Mutating a nanobody against Entamoeba histolytica calmodulin

The target was calmodulin from Entamoeba histolytica: MTEEELRQVFDIFAFEGTDYITTVSLKRVMTTLGEKLTNEEINAMIKEADTDKDGKISFEEFKRVVTSE

The starting nanobody, numbered sequentially along its chain, was: EVQLVESGGGLVQTGGSLRLSCTASGSIIGYNPLGWYRQVPGTQYELVAGIPFIRFKKYEDSVKGRFTISRDNAKNTLYLQMNSLKPEDTGMYYCAGTDVLTGKSSWGQGTQVTVSS

In silico complex, binder last:
Amino acid sequence: MTEEELRQVFDIFAFEGTDYITTVSLKRVMTTLGEKLTNEEINAMIKEADTDKDGKISFEEFKRVVTSE
Amino acid sequence: EVQLVESGGGLVQTGGSLRLSCTASGSIIGYNPLGWYRQVPGTQYELVAGIPFIRFKKYEDSVKGRFTISRDNAKNTLYLQMNSLKPEDTGMYYCAGTDVLTGKSSWGQGTQVTVSS
Repeated sequence: MTEEELRQVFDIFAFEGTDYITTVSLKRVMTTLGEKLTNEEINAMIKEADTDKDGKISFEEFKRVVTSE
Repeated sequence: EVQLVESGGGLVQTGGSLRLSCTASGSIIGYNPLGWYRQVPGTQYELVAGIPFIRFKKYEDSVKGRFTISRDNAKNTLYLQMNSLKPEDTGMYYCAGTDVLTGKSSWGQGTQVTVSS
């Protein structure tokens, strides 16, 4: 998995005009993909990846989580 | 087209354990929504356990505490560890995922799990 591929995937999830995945953008993308998730679950997803605790996911946080497993 | 191949099913006694594996063609395990589904005879498919986003894990209530979903990105493999199996867990288990780049879903052919009394 290349950094270019990671960037492409991240950009699908990111809120338009920002370089962050937010609860709003994540819920929108998951709904489009057919995933039925509650707001509580969406918030938990953000919290698990959000190391600087700013309520959103940066590209570096996304890359770390995807590549560490 | 991404292909998913399940393995690890079989016949076990009540209280036993099985580990299901799902190997994908290509690098889709790390960021795509993935899950294990089962079909109870005469009913619709139900989600057993899923990883809808990267590390977040979701379980059907009847399997919480007994089943553990996990992935190994290096092996491009999704696992379902099934402990304390009950006869009601009997069914055909499917691995399924959605490729976020294309929006297309893929399903495996299934692996049978049978739990005897």

All structures and binding effects described here were computed, not measured.

1. The first candidate combined F56→G in the binder's CDR2 loop with V100→I in CDR3. F56 had rested against target E41, A44, M45 and E48, with a backbone hydrogen bond to E48, while V100 touched target V9, F13 and L33. It scored far below the starting design, which remained the baseline. No reliable complex emerged. Removing the aromatic ring was the more drastic change, but neither mutation was tested alone.

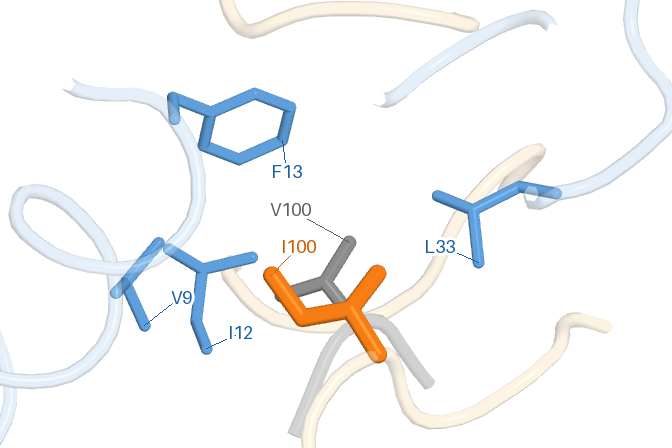
V100→I near target V9, I12, F13 and L33, with the old side chain gray, the new one orange and target residues blue. These views use one predicted model apiece and draw its polar contacts as dashes; a bond that most other predictions lack is treated as absent in the text.

2. In CDR1, S27→R replaced a serine that grazed target E5, and I28→L changed a residue with no stable target contact. The pair ranked better and became the baseline. R27 only brushed target M1, L28 found no steady partner, and binder Y31 gained target F62 while binder F53 and V100 lost some packing. These contacts did not clearly explain the gain.

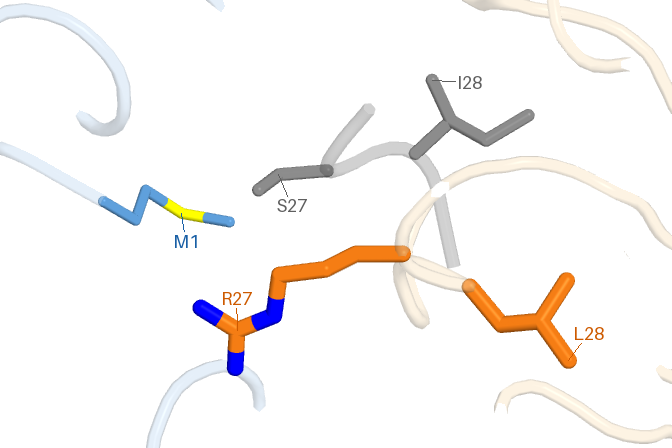
S27→R and I28→L, with target M1.

3. I29→R in CDR1 and L101→K in CDR3 put positive charges where I29 had touched target M1 and L101 had met target Q8 and V9. Predicted binding was essentially unchanged, so neither was kept. Both new residues formed salt bridges with target E5, perhaps earning no more than the cost of pulling charges out of water.

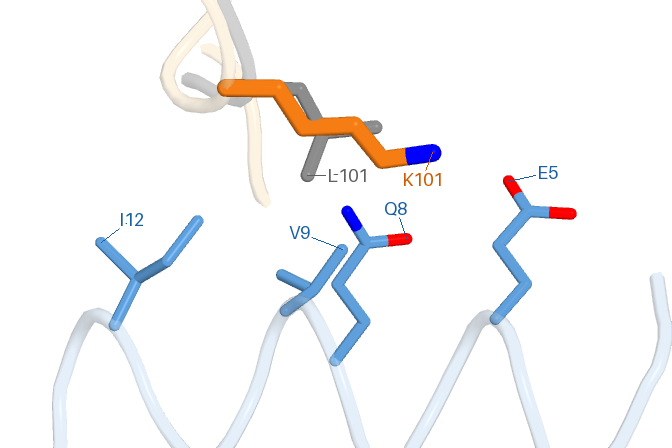
L101→K beside target E5, Q8, V9 and I12.

4. R27→G removed a side chain that brushed target M1, and P33→H replaced a CDR1 proline lying against target L33 and E35. This candidate ranked far worse than the baseline. It could not be placed reliably on the target. Histidine may have crowded the site, or the two mutations may have loosened the loop.

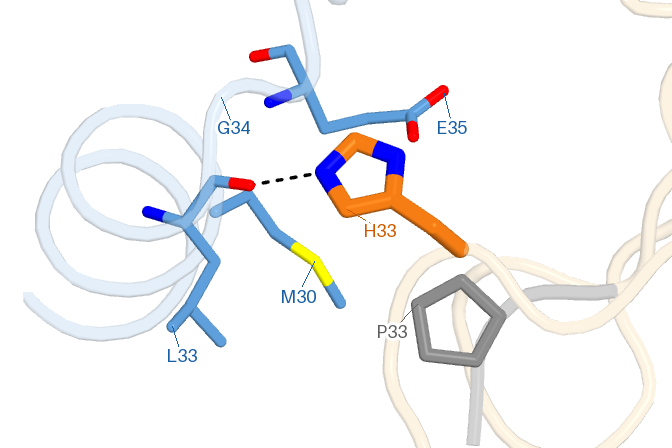
P33→H near target M30, L33, G34 and E35.

5. Y31→Q and F53→W changed two aromatics. Y31 in CDR1 had contacted target M1, V9, F13, F62 and V66, while F53 in CDR2 sat among target F13, L26, M30, M45 and F62. The pair was expected to reduce affinity greatly. W53 added target I21 and I57, but Q31 held no stable contact, and binder K58 and N73 lost hydrogen bonds. Polar glutamine plausibly suited this hydrophobic surface poorly, though tryptophan's bulk may also have hurt.

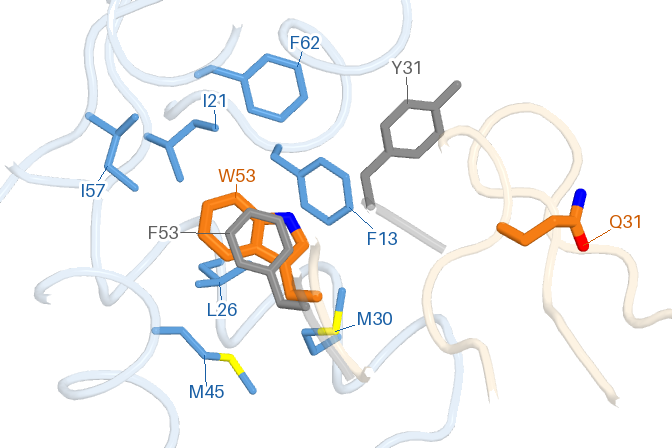
F53→W and Y31→Q, with target F13, I21, L26, M30, M45, I57 and F62.

6. Y31→W alone enlarged the ring that lay against target M1, V9, F13, F62 and V66. The candidate was predicted to bind worse. W31 made no lasting contact, and binder K58 and N73 again lost hydrogen bonds, although binder R27 gained a salt bridge to target E5. Tryptophan was probably too large for the tyrosine's place.

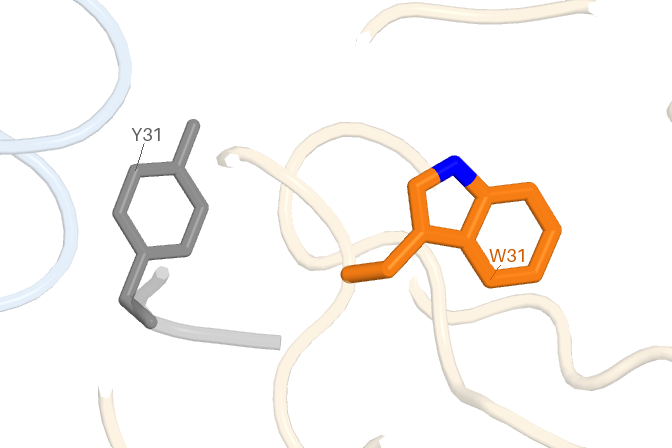
Y31→W, with the old binder overlaid on the new pose and no target residue near enough to draw.

7. R55→Y and F56→E altered neighbors in CDR2. R55 had touched target V65 and hydrogen-bonded to S68, while F56 covered the target helix from E41 to E48. The result fell far below the baseline, with no dependable binding geometry. A glutamate near target E41 and E48 would probably be repelled, and losing the arginine may have added to the cost.

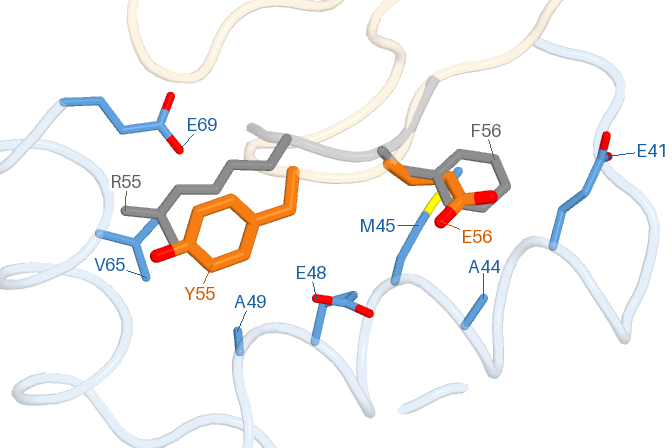
F56→E and R55→Y near target E41, A44, M45, E48, V65 and E69.

8. F56→Y added a hydroxyl to the ring contacting target E41, A44, M45 and E48. It scored about level with the baseline and was not adopted. Y56 retained those contacts and the backbone hydrogen bond, suggesting that the ring did the work and the hydroxyl was merely tolerated.

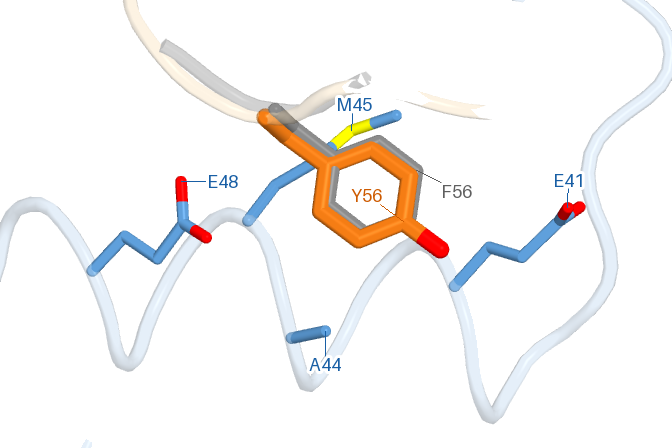
F56→Y against target E41, A44, M45 and E48.

9. I54→L shifted the branch point of a CDR2 side chain that touched target V65. This mutation was expected to enhance affinity, and it joined R27 and L28 in the baseline. L54 also touched V65, so the contacts offered no explanation, though leucine's shape may have fitted more comfortably.

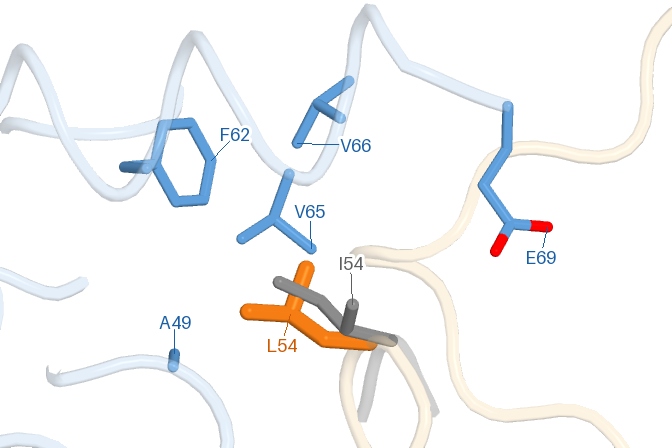
I54→L among target A49, F62, V65, V66 and E69.

10. P52→L replaced a CDR2 proline resting on target L37 and M45, and F56→L replaced the ring along target E41, A44, M45 and E48. Together they ranked far worse. L52 kept the proline's partners, but L56 lost both packing and hydrogen bonding with E48, and binder P33 left target L33 and E35. An altered loop shape, the missing ring or both could have been responsible.

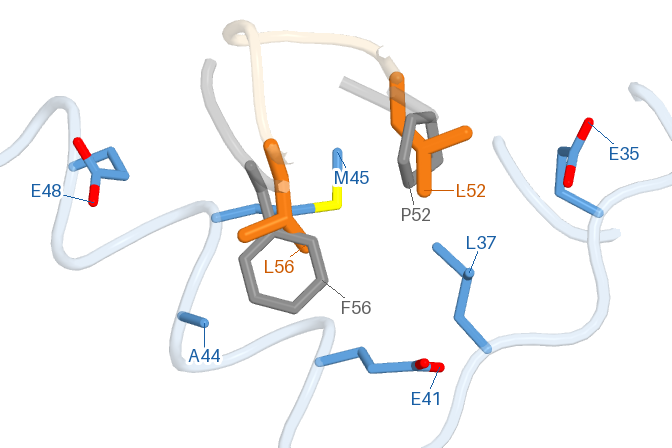
F56→L and P52→L, with target E35, L37, E41, A44, M45 and E48.

11. R55→G came with F56→Y, on the ring facing target E41 to E48. In this baseline, R55 touched target V65, hydrogen-bonded to S68 and formed a salt bridge with E69. The candidate scored below the baseline. G55 only skimmed V65 and E69, and Y56 lost target E48. Since F56→Y alone had been neutral, glycine was the likelier cause.

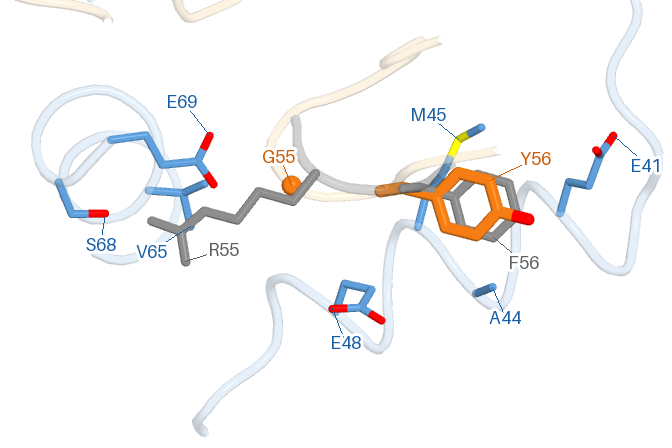
F56→Y and R55→G near target E41, M45, E48, V65, S68 and E69.

12. R55→Y alone replaced the arginine engaging target V65, S68 and E69. Weaker binding was predicted. Y55 still leaned on V65 but made neither the hydrogen bond nor the salt bridge, suggesting that packing could not substitute for arginine's polar interactions with the target's acidic end.

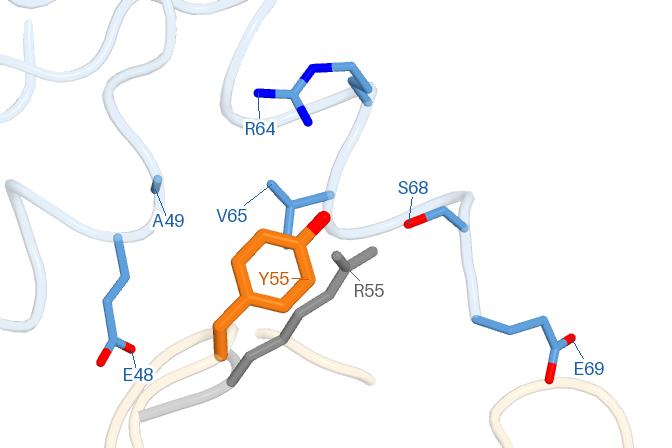
R55→Y beside target E48, R64, V65, S68 and E69.

13. Y31→F removed the hydroxyl from the ring touching target M1, V9, F13, F62 and V66, while R55→D reversed the charge facing target V65, S68 and E69. This pair was predicted to bind far worse. F31 lost F13 and F62, and D55 scarcely reached target E48 and V65. Repulsion from nearby glutamates was plausible, but the two effects could not be separated.

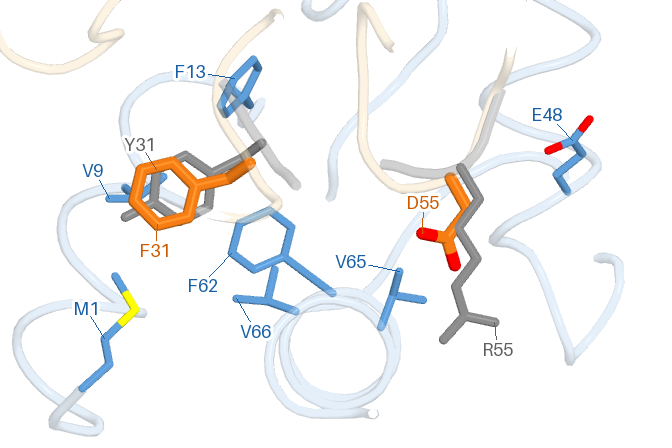
Y31→F and R55→D, with target M1, V9, F13, E48, F62, V65 and V66.

14. F56→R replaced the ring on target E41, A44, M45 and E48, and V100→Y enlarged a residue touching target I12 and F13. The candidate scored far below the baseline and yielded no trustworthy pose. Arginine may have lacked the ring's hydrophobic surface despite its complementary charge, or tyrosine may have been too bulky at position 100.

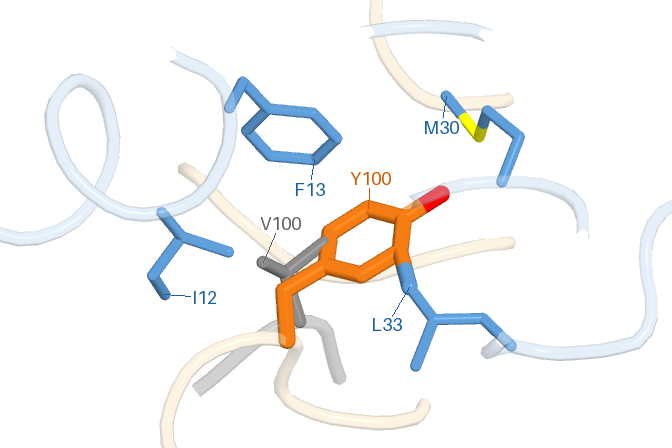
V100→Y near target I12, F13, M30 and L33.

15. F56→Y was tried alone again, now beside binder L54, on the ring contacting target E41, A44, M45 and E48. The ranking hardly moved, and phenylalanine stayed. Y56 no longer packed against E48 but preserved the other contacts and the backbone hydrogen bond, consistent with either ring serving here.

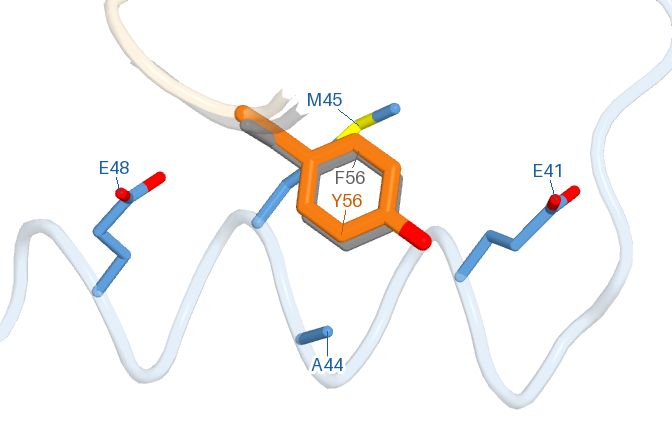
F56→Y alongside target E41, A44, M45 and E48.

16. R27→S restored the original serine where arginine had grazed target M1, and F56→Y again changed the ring over target E41 to E48. The combination ranked worse. S27 had no stable contact, Y56 behaved as in the previous candidate, and binder I29 and Y31 lost target M1 and F62, respectively. Because F56→Y alone was neutral, R27 appeared useful, perhaps by positioning CDR1 or attracting the acidic target from a distance.

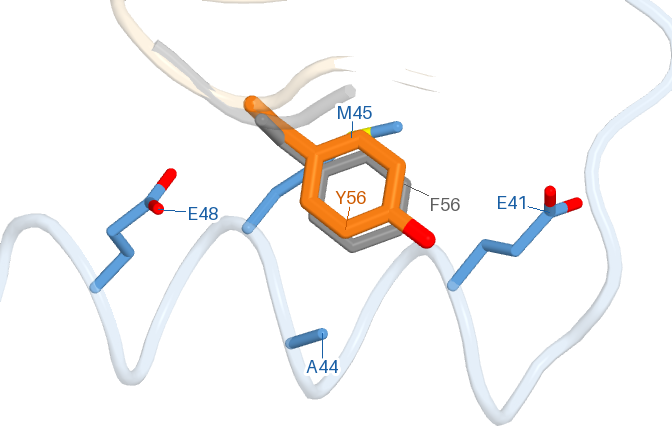
F56→Y, with target E41, A44, M45 and E48.

17. In CDR1, I29→F enlarged a residue touching target M1, and G30→R added a side chain where there had been no steady contact. The pair scored above the baseline and was kept. F29 stayed on M1, while R30 reached target V65 and hydrogen-bonded to the backbone of E69. Binder L54 gained target F62, and binder R55 lost its salt bridge to E69. The new R30 contacts offered a plausible reason, although neither mutation was isolated.

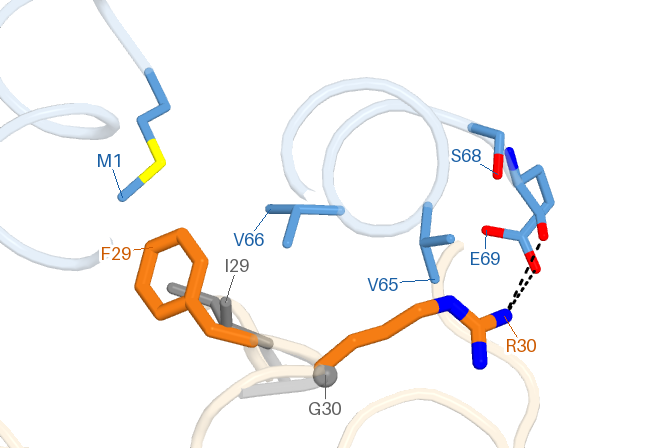
G30→R and I29→F near target M1, V65, V66, S68 and E69.

The best design carried S27→R, I28→L, I29→F, G30→R and I54→L. It ranked far better than the start and had a confidently predicted interface.

Its sequence was: EVQLVESGGGLVQTGGSLRLSCTASGRLFRYNPLGWYRQVPGTQYELVAGIPFLRFKKYEDSVKGRFTISRDNAKNTLYLQMNSLKPEDTGMYYCAGTDVLTGKSSWGQGTQVTVSS

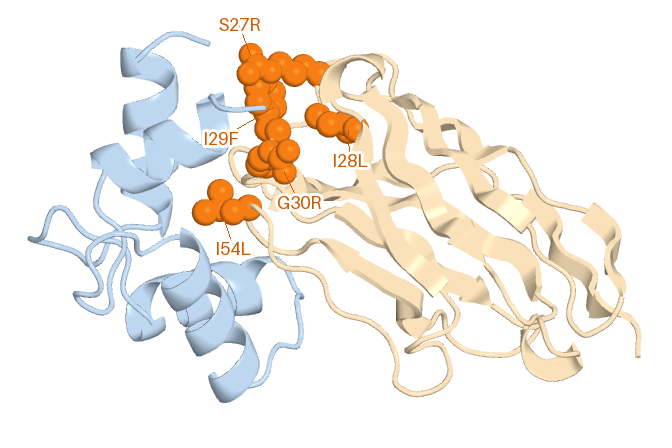
The whole final complex, with the target pale blue, the binder pale orange and side chains that differ from the start as orange spheres.

Overall, the predictions favored a hydrophobic center built from CDR1 and CDR2. Binder Y31 covered target V9, F13, F62 and V66, binder F53 sat among target F13, L26, M30, M45 and F62, and either phenylalanine or tyrosine at position 56 lay along the target helix around M45. Leucine was preferred to isoleucine at 54. Binder P33, P52 and V100 supplied further packing, though their replacements were only tested alongside other mutations.

Around that center, the predictions favored arginine at binder position 55, hydrogen-bonded to target S68, along with arginine at 27 and the pairing of F29 with R30. Extra salt bridges to target E5 brought no evident benefit. The changes to avoid were tryptophan at 31 and loss of either R55 or R27. On the less direct evidence of paired mutations, the predictions also argued against glutamine at 31, nonaromatic residues at 56, acidic residues at 55 or 56, and replacing either interface proline.